# Designing a minibinder against a DUF7684 domain-containing protein

The target is a DUF7684 domain-containing protein from an unclassified Oleiphilus.

Target sequence: MSLDLLCRYHNDAVYACFLPSFDQSIPTFDIGSQHFICFIGGDFRPISDGKLARLASDLLAQGACYFVCWGSDSERFHDLIEDMLLGDVARSAEEAIVMNSWHVYSDLSEALLFFLCHASPSSSYTEQSISRVAITLAQEDNSKIIQTFLSQPELYVD

Starting binder sequence: MIKKLKLILKLIKKATSEEAIKELYVEFMKEILKVKDKEERIELLEKFLLAVRKVKKRIKKKEKKQ

Folding the sequences together gives this model.
């Protein structure tokens, strides 16, 4: 499982990662920034709360500062992340604000446009450039679409 | 259009059910895509997502008391 650099969009490095299953921890991302904006796309329905909480915890620990959750039952994943932020599982009160959105009624290309163009870290973050990581859950067809879109974002962005 | 987004922002703060949140959320997300000014879009989106967070907390707390 590897992290593929797909492009640099307005100086932000954009990566993709395919997760064929959730039985393992996500890899340690070797990215050029302390924090990253995270797209997570797939069908969340068959994935247990425990596995989703593990995924959210791992991403937060690696510096996720914005979650763009796309797909069936993505609100459940969004709400699990919110519970972690509220419960201070991996966060302290002094840490910068983590942003979080879910996207159920958008098609994949609309959600990717949001991820690339509209998702921006909270004003509490001071980094000049923040990497973007798009994670595809299990569905290989979605991974191919994501790679195509994010390799040539100028074809889809006004 | 910005007027519509600001109205939705006011309405989300008063939402009393998950269904109301979902309706306003879907509409906001469609309308925010039409905002071309990057700084204004980021500001409105941040305000909205934080308002949703606050409202979901309030509804969850209210249901727990029931």
């Amino acid at each position: 499982m590897s992290l593929d650099l797909l492009c640099r969009y307005h100086n932000d490095a954009v990566y993709a990662c395919f997760l064929p299953s959730f039985d393992q921890s996500i890899p340690t991302f070797d990215i050029g920034s302390q924090h990253f904006i995270c797209f997570i796309g797939g069908d969340f329905r068959p994935i247990s709360d425990g596995k989703l909480a593990r995924l959210a915890s791992d991403l937060l620990a690696q510096g996720a500062c914005y979650f763009v959750c796309w797909g069936s039952d993505s609100e459940r994943f969004h709400d699990l992340i919110e519970d972690m932020l509220l419960g201070d599982v991996a966060r302290s009160a002094e840490e910068a604000i983590v942003m979080n959105s879910w996207h159920v009624y958008s098609d994949l290309s609309e959600a990717l446009l949001f991820f690339l163009c509209h998702a921006s870290p909270s004003s509490s973050y001071t980094e000049q450039s923040i990497s973007r990581v798009a994670i595809t859950l299990a569905q290989e067809d979605n991974s191919k679409i994501i790679q195509t879109f994010l390799s040539q974002p100028e074809l889809y962005v006004d | 259009m910005i007027k519509k987004l600001k109205l939705i922002l006011k309405l989300i703060k008063k939402a009393t059910s998950e269904e109301a949140i979902k309706e306003l959320y879907v509409e906001f997300m469609k309308e925010i895509l039409k905002v071309k000014d990057k700084e204004e879009r980021i500001e409105l989106l941040e305000k909205f997502l934080l308002a949703v967070r606050k409202v979901k907390k309030r509804i969850k707390k209210k249901e727990k008391k029931q």

Every structure and outcome here comes from computation, and none from experiment.

## The binder's second and third helices

How would you rate L45T, R53Y and K60Y together: helpful, harmful or neutral? They are predicted to hurt badly. In the parent sequence, the best design so far, binder Leu45 rests against target Phe114 and His118, while Arg53 and Lys60 form salt bridges to target Glu82 and Asp83. This candidate removes both charges, shrinks the leucine and cannot be placed reliably on the target.

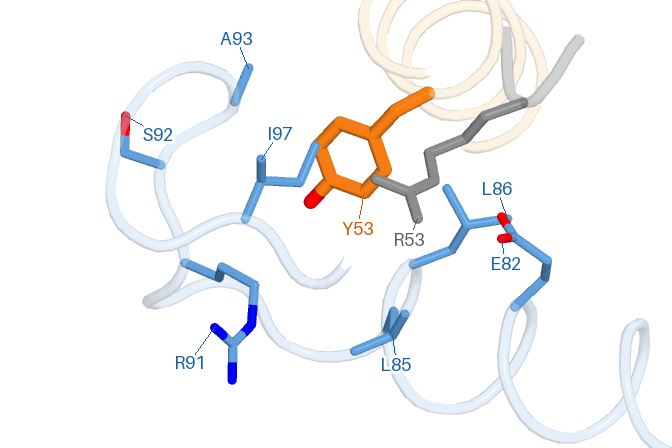
R53Y near target Glu82, Leu85 and Leu86, with the old side chain gray, the new one orange and target residues blue. Throughout, dashed lines are the polar contacts of just the one model drawn; only those that persist from model to model count as bonds in the text.

Is predicted binding preserved, improved or reduced by I21A, Y25H, L33I and L45A? Greatly reduced. Binder His25 keeps the tyrosine's hydrogen bond to the backbone of target Trp102, and Ile33 adds target Phe114. However, Ala21 has no lasting contact, Ala45 leaves Phe114 and His118, and binder Lys56 loses its salt bridge to target Glu75. No single substitution can be blamed.

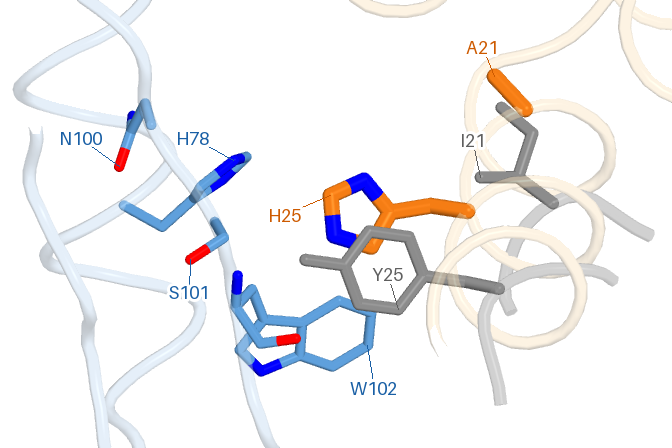
Y25H and I21A beside target His78, Asn100, Ser101 and Trp102.

Do E18W, I42K and K56Q raise predicted binding? They don't; they lower it. Binder Trp18 removes a negative charge near target Glu75 but finds no partner, and Lys42 stays against target Ser120. The likelier cost is neutral Gln56, which gives up the lysine's salt bridges to target Glu75 and Asp79.

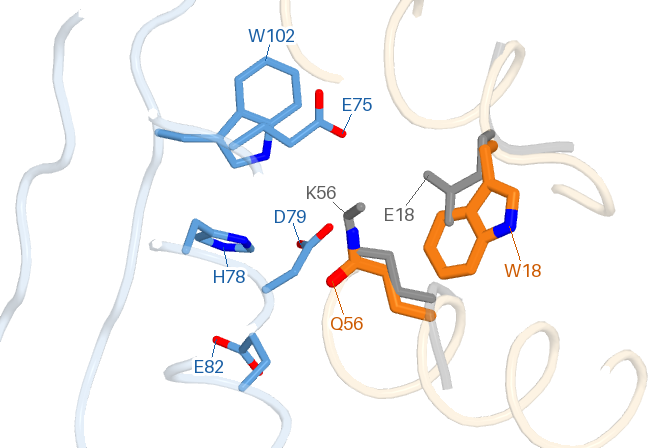
K56Q and E18W with target Glu75, His78, Asp79 and Trp102.

Is the binder expected to bind better with V26A, E46Q, L49S and R53Q? No, much worse, and its placement becomes uncertain. In the parent, binder Val26 meets target Tyr105, Glu46 and Leu49 cover target Met99, and Arg53 pairs with target Glu82. Losing nonpolar surface and a salt bridge together may be too much.

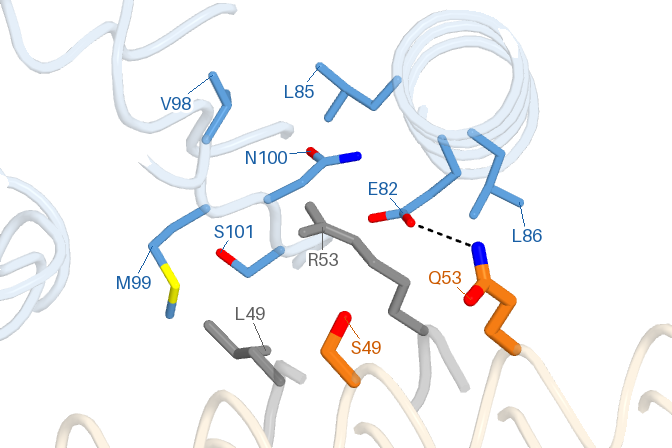
R53Q and L49S near target Glu82, Met99 and Ser101.

## The target's acidic helix

How does R53Q alone stack up against the parent sequence on predicted binding? Far behind it. Binder Gln53 still touches target Glu82 and hydrogen-bonds to the backbone of target Val98, but the salt bridge is gone, and binder Leu50 slips off target Met99. The charge probably supplies something that the hydrogen bond cannot.

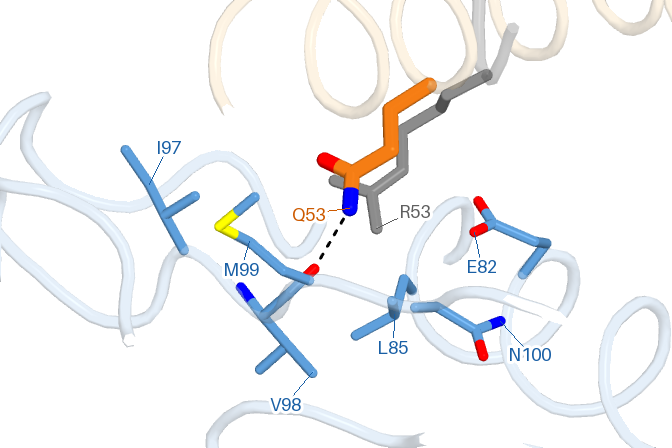
R53Q beside target Glu82 and Val98.

Do L33F, R53Y and K56R make a weaker or stronger partner? Much weaker, the prediction suggests. Binder Phe33 trades target His118 for Phe114, and Tyr53 abandons Glu82 and Val98 for target Leu85 and Leu86. Arg56, though still positive, loses the lysine's salt bridges, so charge alone does not guarantee a pairing.

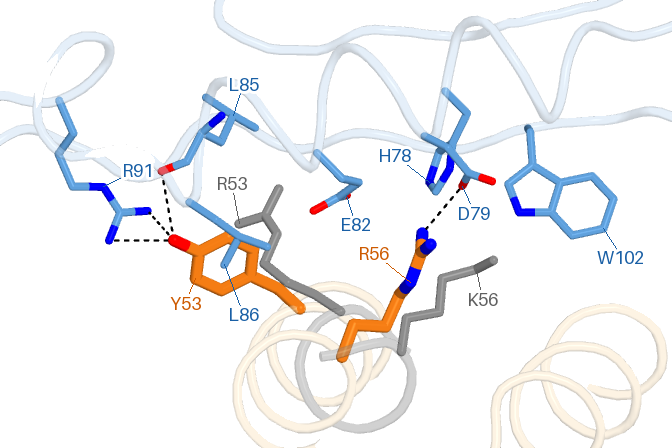
R53Y and K56R near target Asp79, Glu82, Leu85 and Leu86.

Would you rate R53K, K56R, K57H and K60R as helpful, harmful or neutral? Very harmful in the prediction, which yields no trustworthy complex. The parent's residues here pair with target Glu75, Asp79, Glu82 and Asp83 and lean on Leu86. Swapping lysine and arginine looks mild, but changes reach and hydrogen-bond geometry, which may matter along this helix.

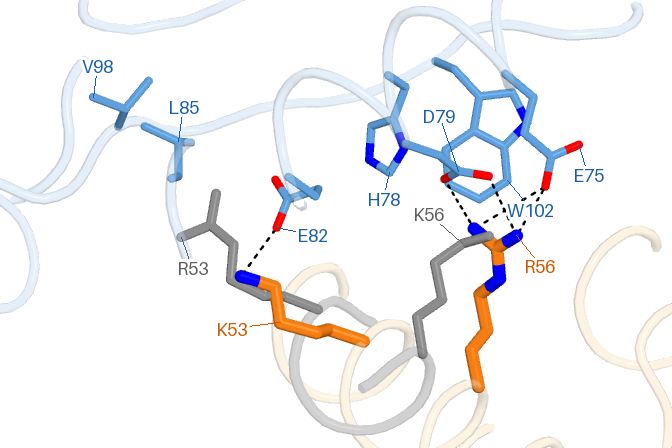
K56R and R53K with target Glu75, Asp79, Glu82 and Val98.

## From Met99 and Trp102 to His118

Do E18H, R41L and E46Y preserve, improve or reduce predicted binding? They reduce it sharply, leaving the binding position unresolved. Binder His18 drops the charge near target Glu75, but leucine cannot make Arg41's side-chain hydrogen bonds to target Cys117 and His118. Tyr46 also brings a bulky ring where glutamate lay against target Met99 and Ser122.

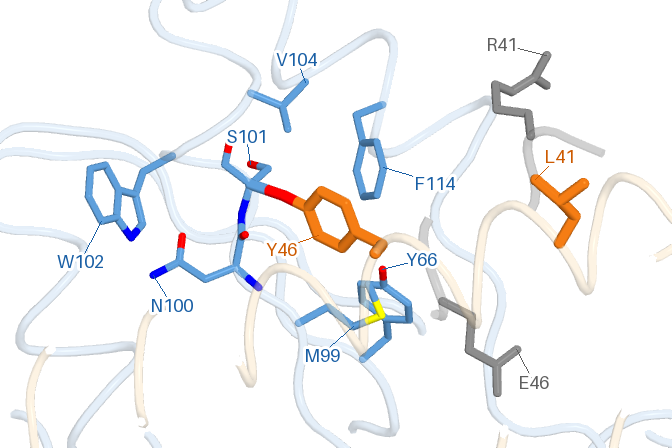
E46Y and R41L, with target Tyr66, Met99 and Phe114 among the residues drawn.

Does Y25W raise predicted binding? It doesn't; it lowers it greatly. Like the tyrosine, binder Trp25 lies against target Trp102 and hydrogen-bonds to its backbone, and it also reaches target Ser101. These contacts do not explain the loss.

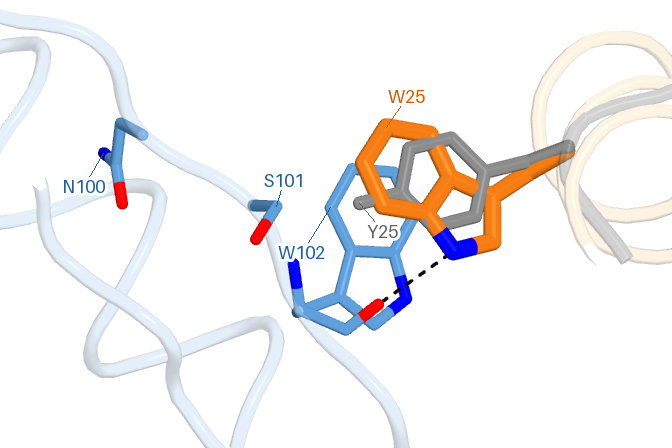
Y25W beside target Asn100, Ser101 and Trp102.

Should the binder bind better with Y25F, R41L, L49Y and K56Y? No, it is predicted to be far worse, with no dependable docking. Binder Phe25 lacks the hydroxyl for bonding to target Trp102, Leu41 cannot bond to target His118, and Tyr56 has no charge for target Glu75 and Asp79. Tyr49 may also crowd target Met99.

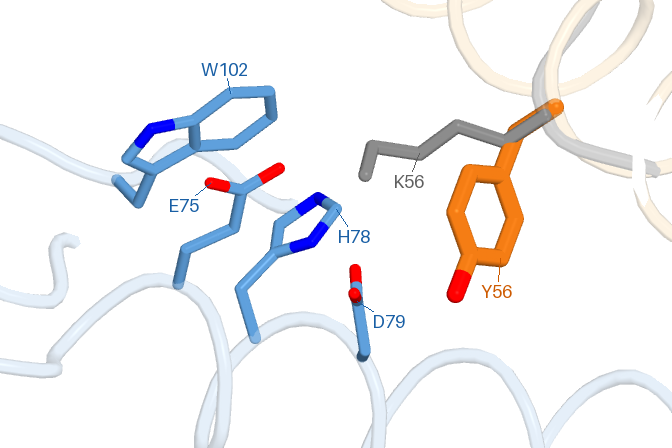
K56Y, laid onto the earlier design's pose, near target Glu75, His78, Asp79 and Trp102.

Where does the candidate with L45E, L49T and L50I stand against the parent? Far behind on predicted binding. Binder Glu45 exchanges packing against target Phe114 for hydrogen bonds to target Tyr66 and His118. Thr49 loses target Ser101, and Ile50 moves from target Met99 to Ile97. Polar groups seem a poor trade on this largely nonpolar patch.

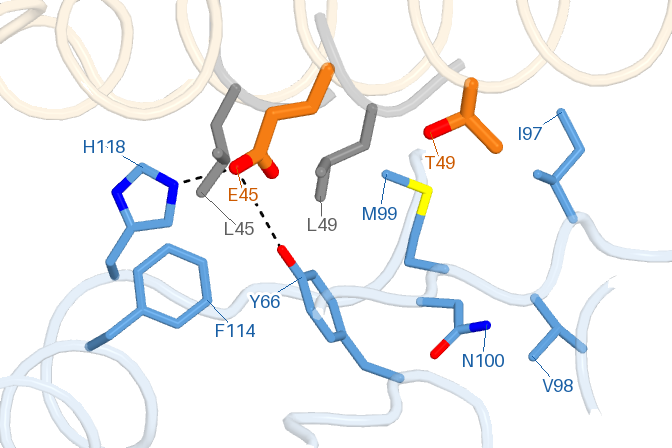
L45E and L49T among target Tyr66, Met99, Phe114 and His118.

## Around Phe114 and Cys117

Does R41S make a weaker or stronger partner? Stronger, the prediction suggests. Binder Ser41 keeps a hydrogen bond to target His118 while giving up the arginine's bond to the Cys117 backbone. Binder Ile32 now reaches target Phe114, and Leu33 reaches target Glu110 and Leu113, so the short side chain may let helix 2 settle closer. R41S joins the parent sequence.

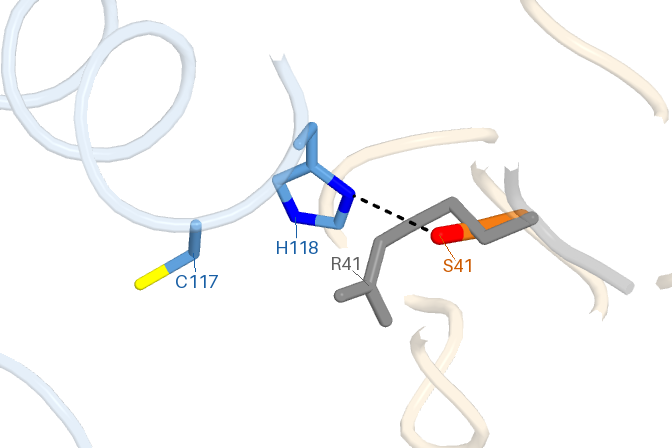
R41S beside target Cys117 and His118.

What is your rating for K38R, I42L and L50K: helpful, harmful or neutral? They are predicted to hurt. Binder Arg38 adds a hydrogen bond to the backbone of target Cys117, and Leu42 keeps target Ser120. Lys50, however, leaves target Met99 for Ile97, and that lost nonpolar contact may outweigh the gain.

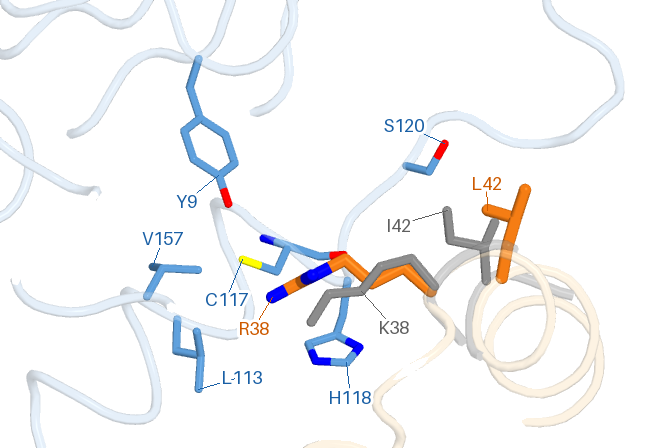
K38R and I42L near target Cys117, His118 and Ser120.

Is predicted binding preserved, improved or reduced after L33I, K38V and I42G? Preserved. Binder Ile33 holds target Glu110 and Phe114 but not Leu113, Val38 only grazes target Cys117 and His118, and Gly42 leaves Ser120. The old contacts at 38 and 42 apparently contribute little. The parent is unchanged.

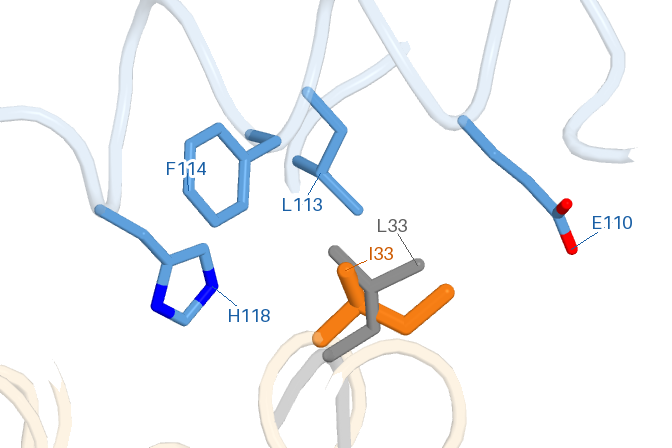
L33I with target Glu110, Leu113, Phe114 and His118.

Will M29I, L33I and L45A raise predicted binding? They do. Binder Ile29 shifts from target Phe114 to His103, Ile33 adds target His118, and Ala45 still touches Phe114. Binder Ser41 and Ile42 now lean on His118, and Leu49 reaches target Tyr66, suggesting a snugger fit. L33I and L45A also appeared in a much poorer candidate, so context seems to matter. All three are carried forward.

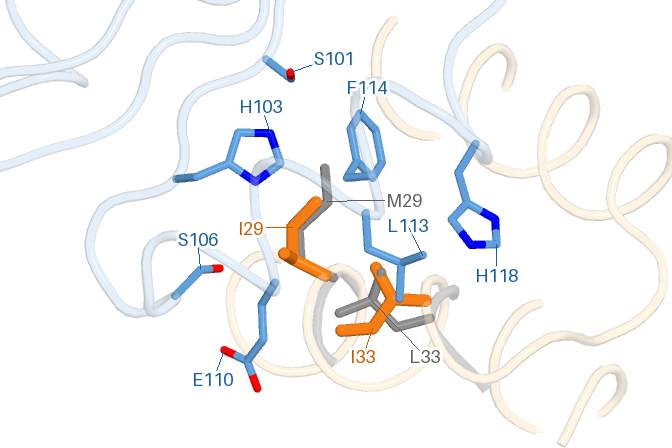
L33I and M29I near target His103, Glu110, Phe114 and His118.

## The Met99 patch and the interface rim

Is the binder expected to hold the target better with L49D? No, far worse. Binder Leu49 fits against target Tyr66, Met99 and Ser101. Aspartate keeps Met99 and gains a hydrogen bond to the backbone of target Asn100, but loses Tyr66 and Ser101 and sits near target Glu82. Burying a charge beside a like charge is probably costly.

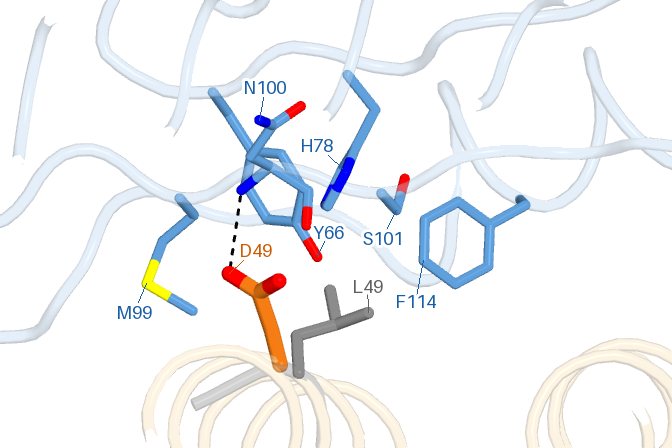
L49D among target Tyr66, Met99, Asn100 and Ser101.

How do I29Y, K38D and L49W compare with the parent on predicted binding? They fall far behind, and no convincing arrangement emerges. Large rings replace binder Ile29 against target His103 and Leu49 against target Met99, while the charge beside target Cys117 is reversed. Crowding is plausible but unconfirmed.

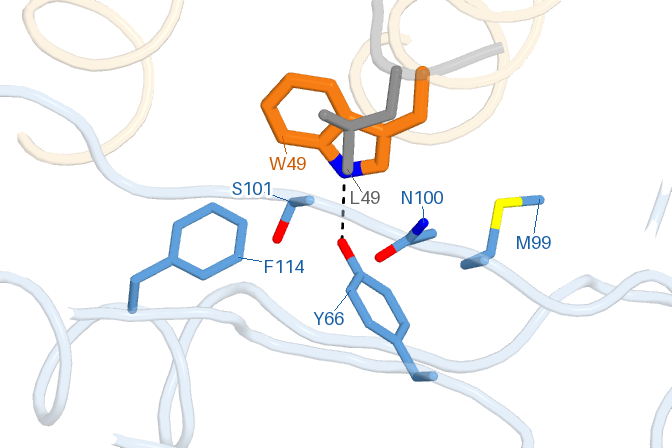
L49W near target Tyr66, Met99 and Phe114.

Is the candidate with K22S, V26N, K38Y and I42R a weaker or stronger partner? Stronger, by prediction. Binder Ser22 loses only a marginal contact, Asn26 stays against target Tyr105, and Tyr38 covers target Cys117 and His118. Arg42 hydrogen-bonds to the Cys117 backbone, as Arg41 once did, despite lying near positive target Arg132. That bond may help, though the four substitutions share the credit and all enter the parent.

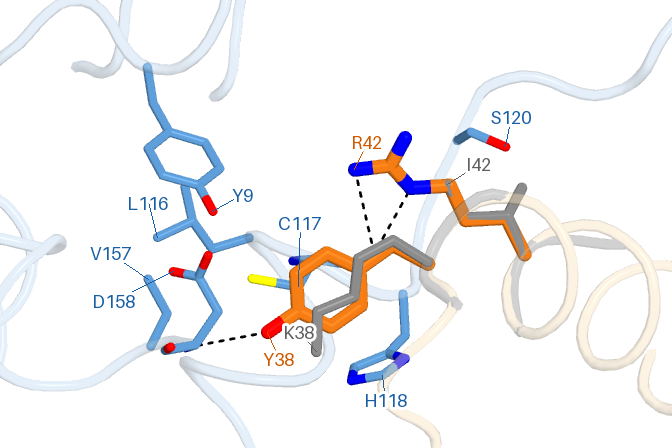
I42R and K38Y beside target Cys117, His118 and Ser120.

How would you rate I33F, L50F and R53K: helpful, harmful or neutral? Their predicted effect is very harmful. Binder Phe33 adds target Leu113, and Lys53 keeps the arginine's links to target Glu82 and Val98. But Phe50 moves from target Met99 to Ile97, and binder Ala45 loses target Phe114. The larger rings may disturb the fit, though the contacts only partly explain the drop.

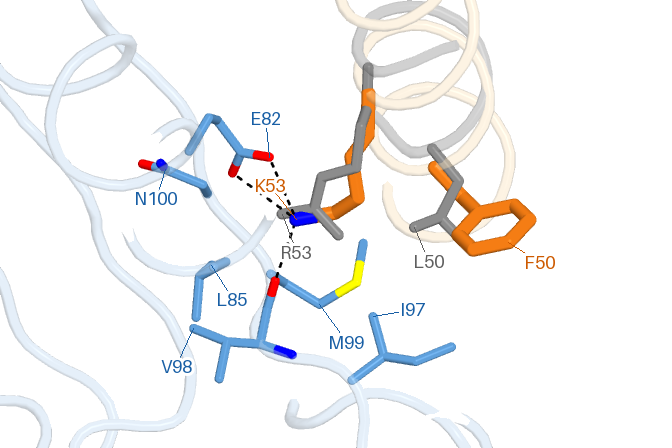
R53K and L50F near target Glu82, Ile97, Val98 and Met99.

## What this target wants

The best design carries K22S, V26N, M29I, L33I, K38Y, R41S, I42R and L45A. It is predicted to bind far better than the starting design, through a confidently modelled interface.

Final binder sequence: MIKKLKLILKLIKKATSEEAISELYNEFIKEIIKVKDYEESRELAEKFLLAVRKVKKRIKKKEKKQ

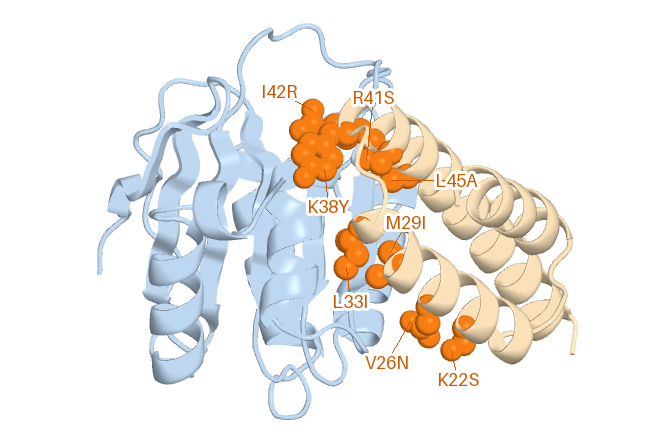
The final complex, with the target pale blue, the binder pale orange and side chains that differ from the start as orange spheres.

Along the target's acidic helix, the predictions favor keeping binder Arg53, Lys56 and Lys60, paired with target Glu82, Glu75 and Asp79, and Asp83 respectively. The evidence is clearest at position 53, where losing the charge alone is costly and even lysine appears only in poorer candidates.

In the centre, they favor binder Tyr25 against target Trp102 and leucines at 49 and 50 over target Met99. Tryptophan at 25 and aspartate at 49 are each damaging alone, and every other replacement at 25, 49 or 50 belongs to a poorer candidate.

Around target Phe114, Cys117 and His118 there is more room for change. The predictions favor a small hydrogen-bonding serine at binder position 41, then Ile29, Ile33 and Ala45 as a group, and Tyr38 and Arg42 at the rim, in combination with Ser22 and Asn26. They argue against acidic or bulky side chains in the nonpolar centre, and against giving up salt bridges to the acidic helix.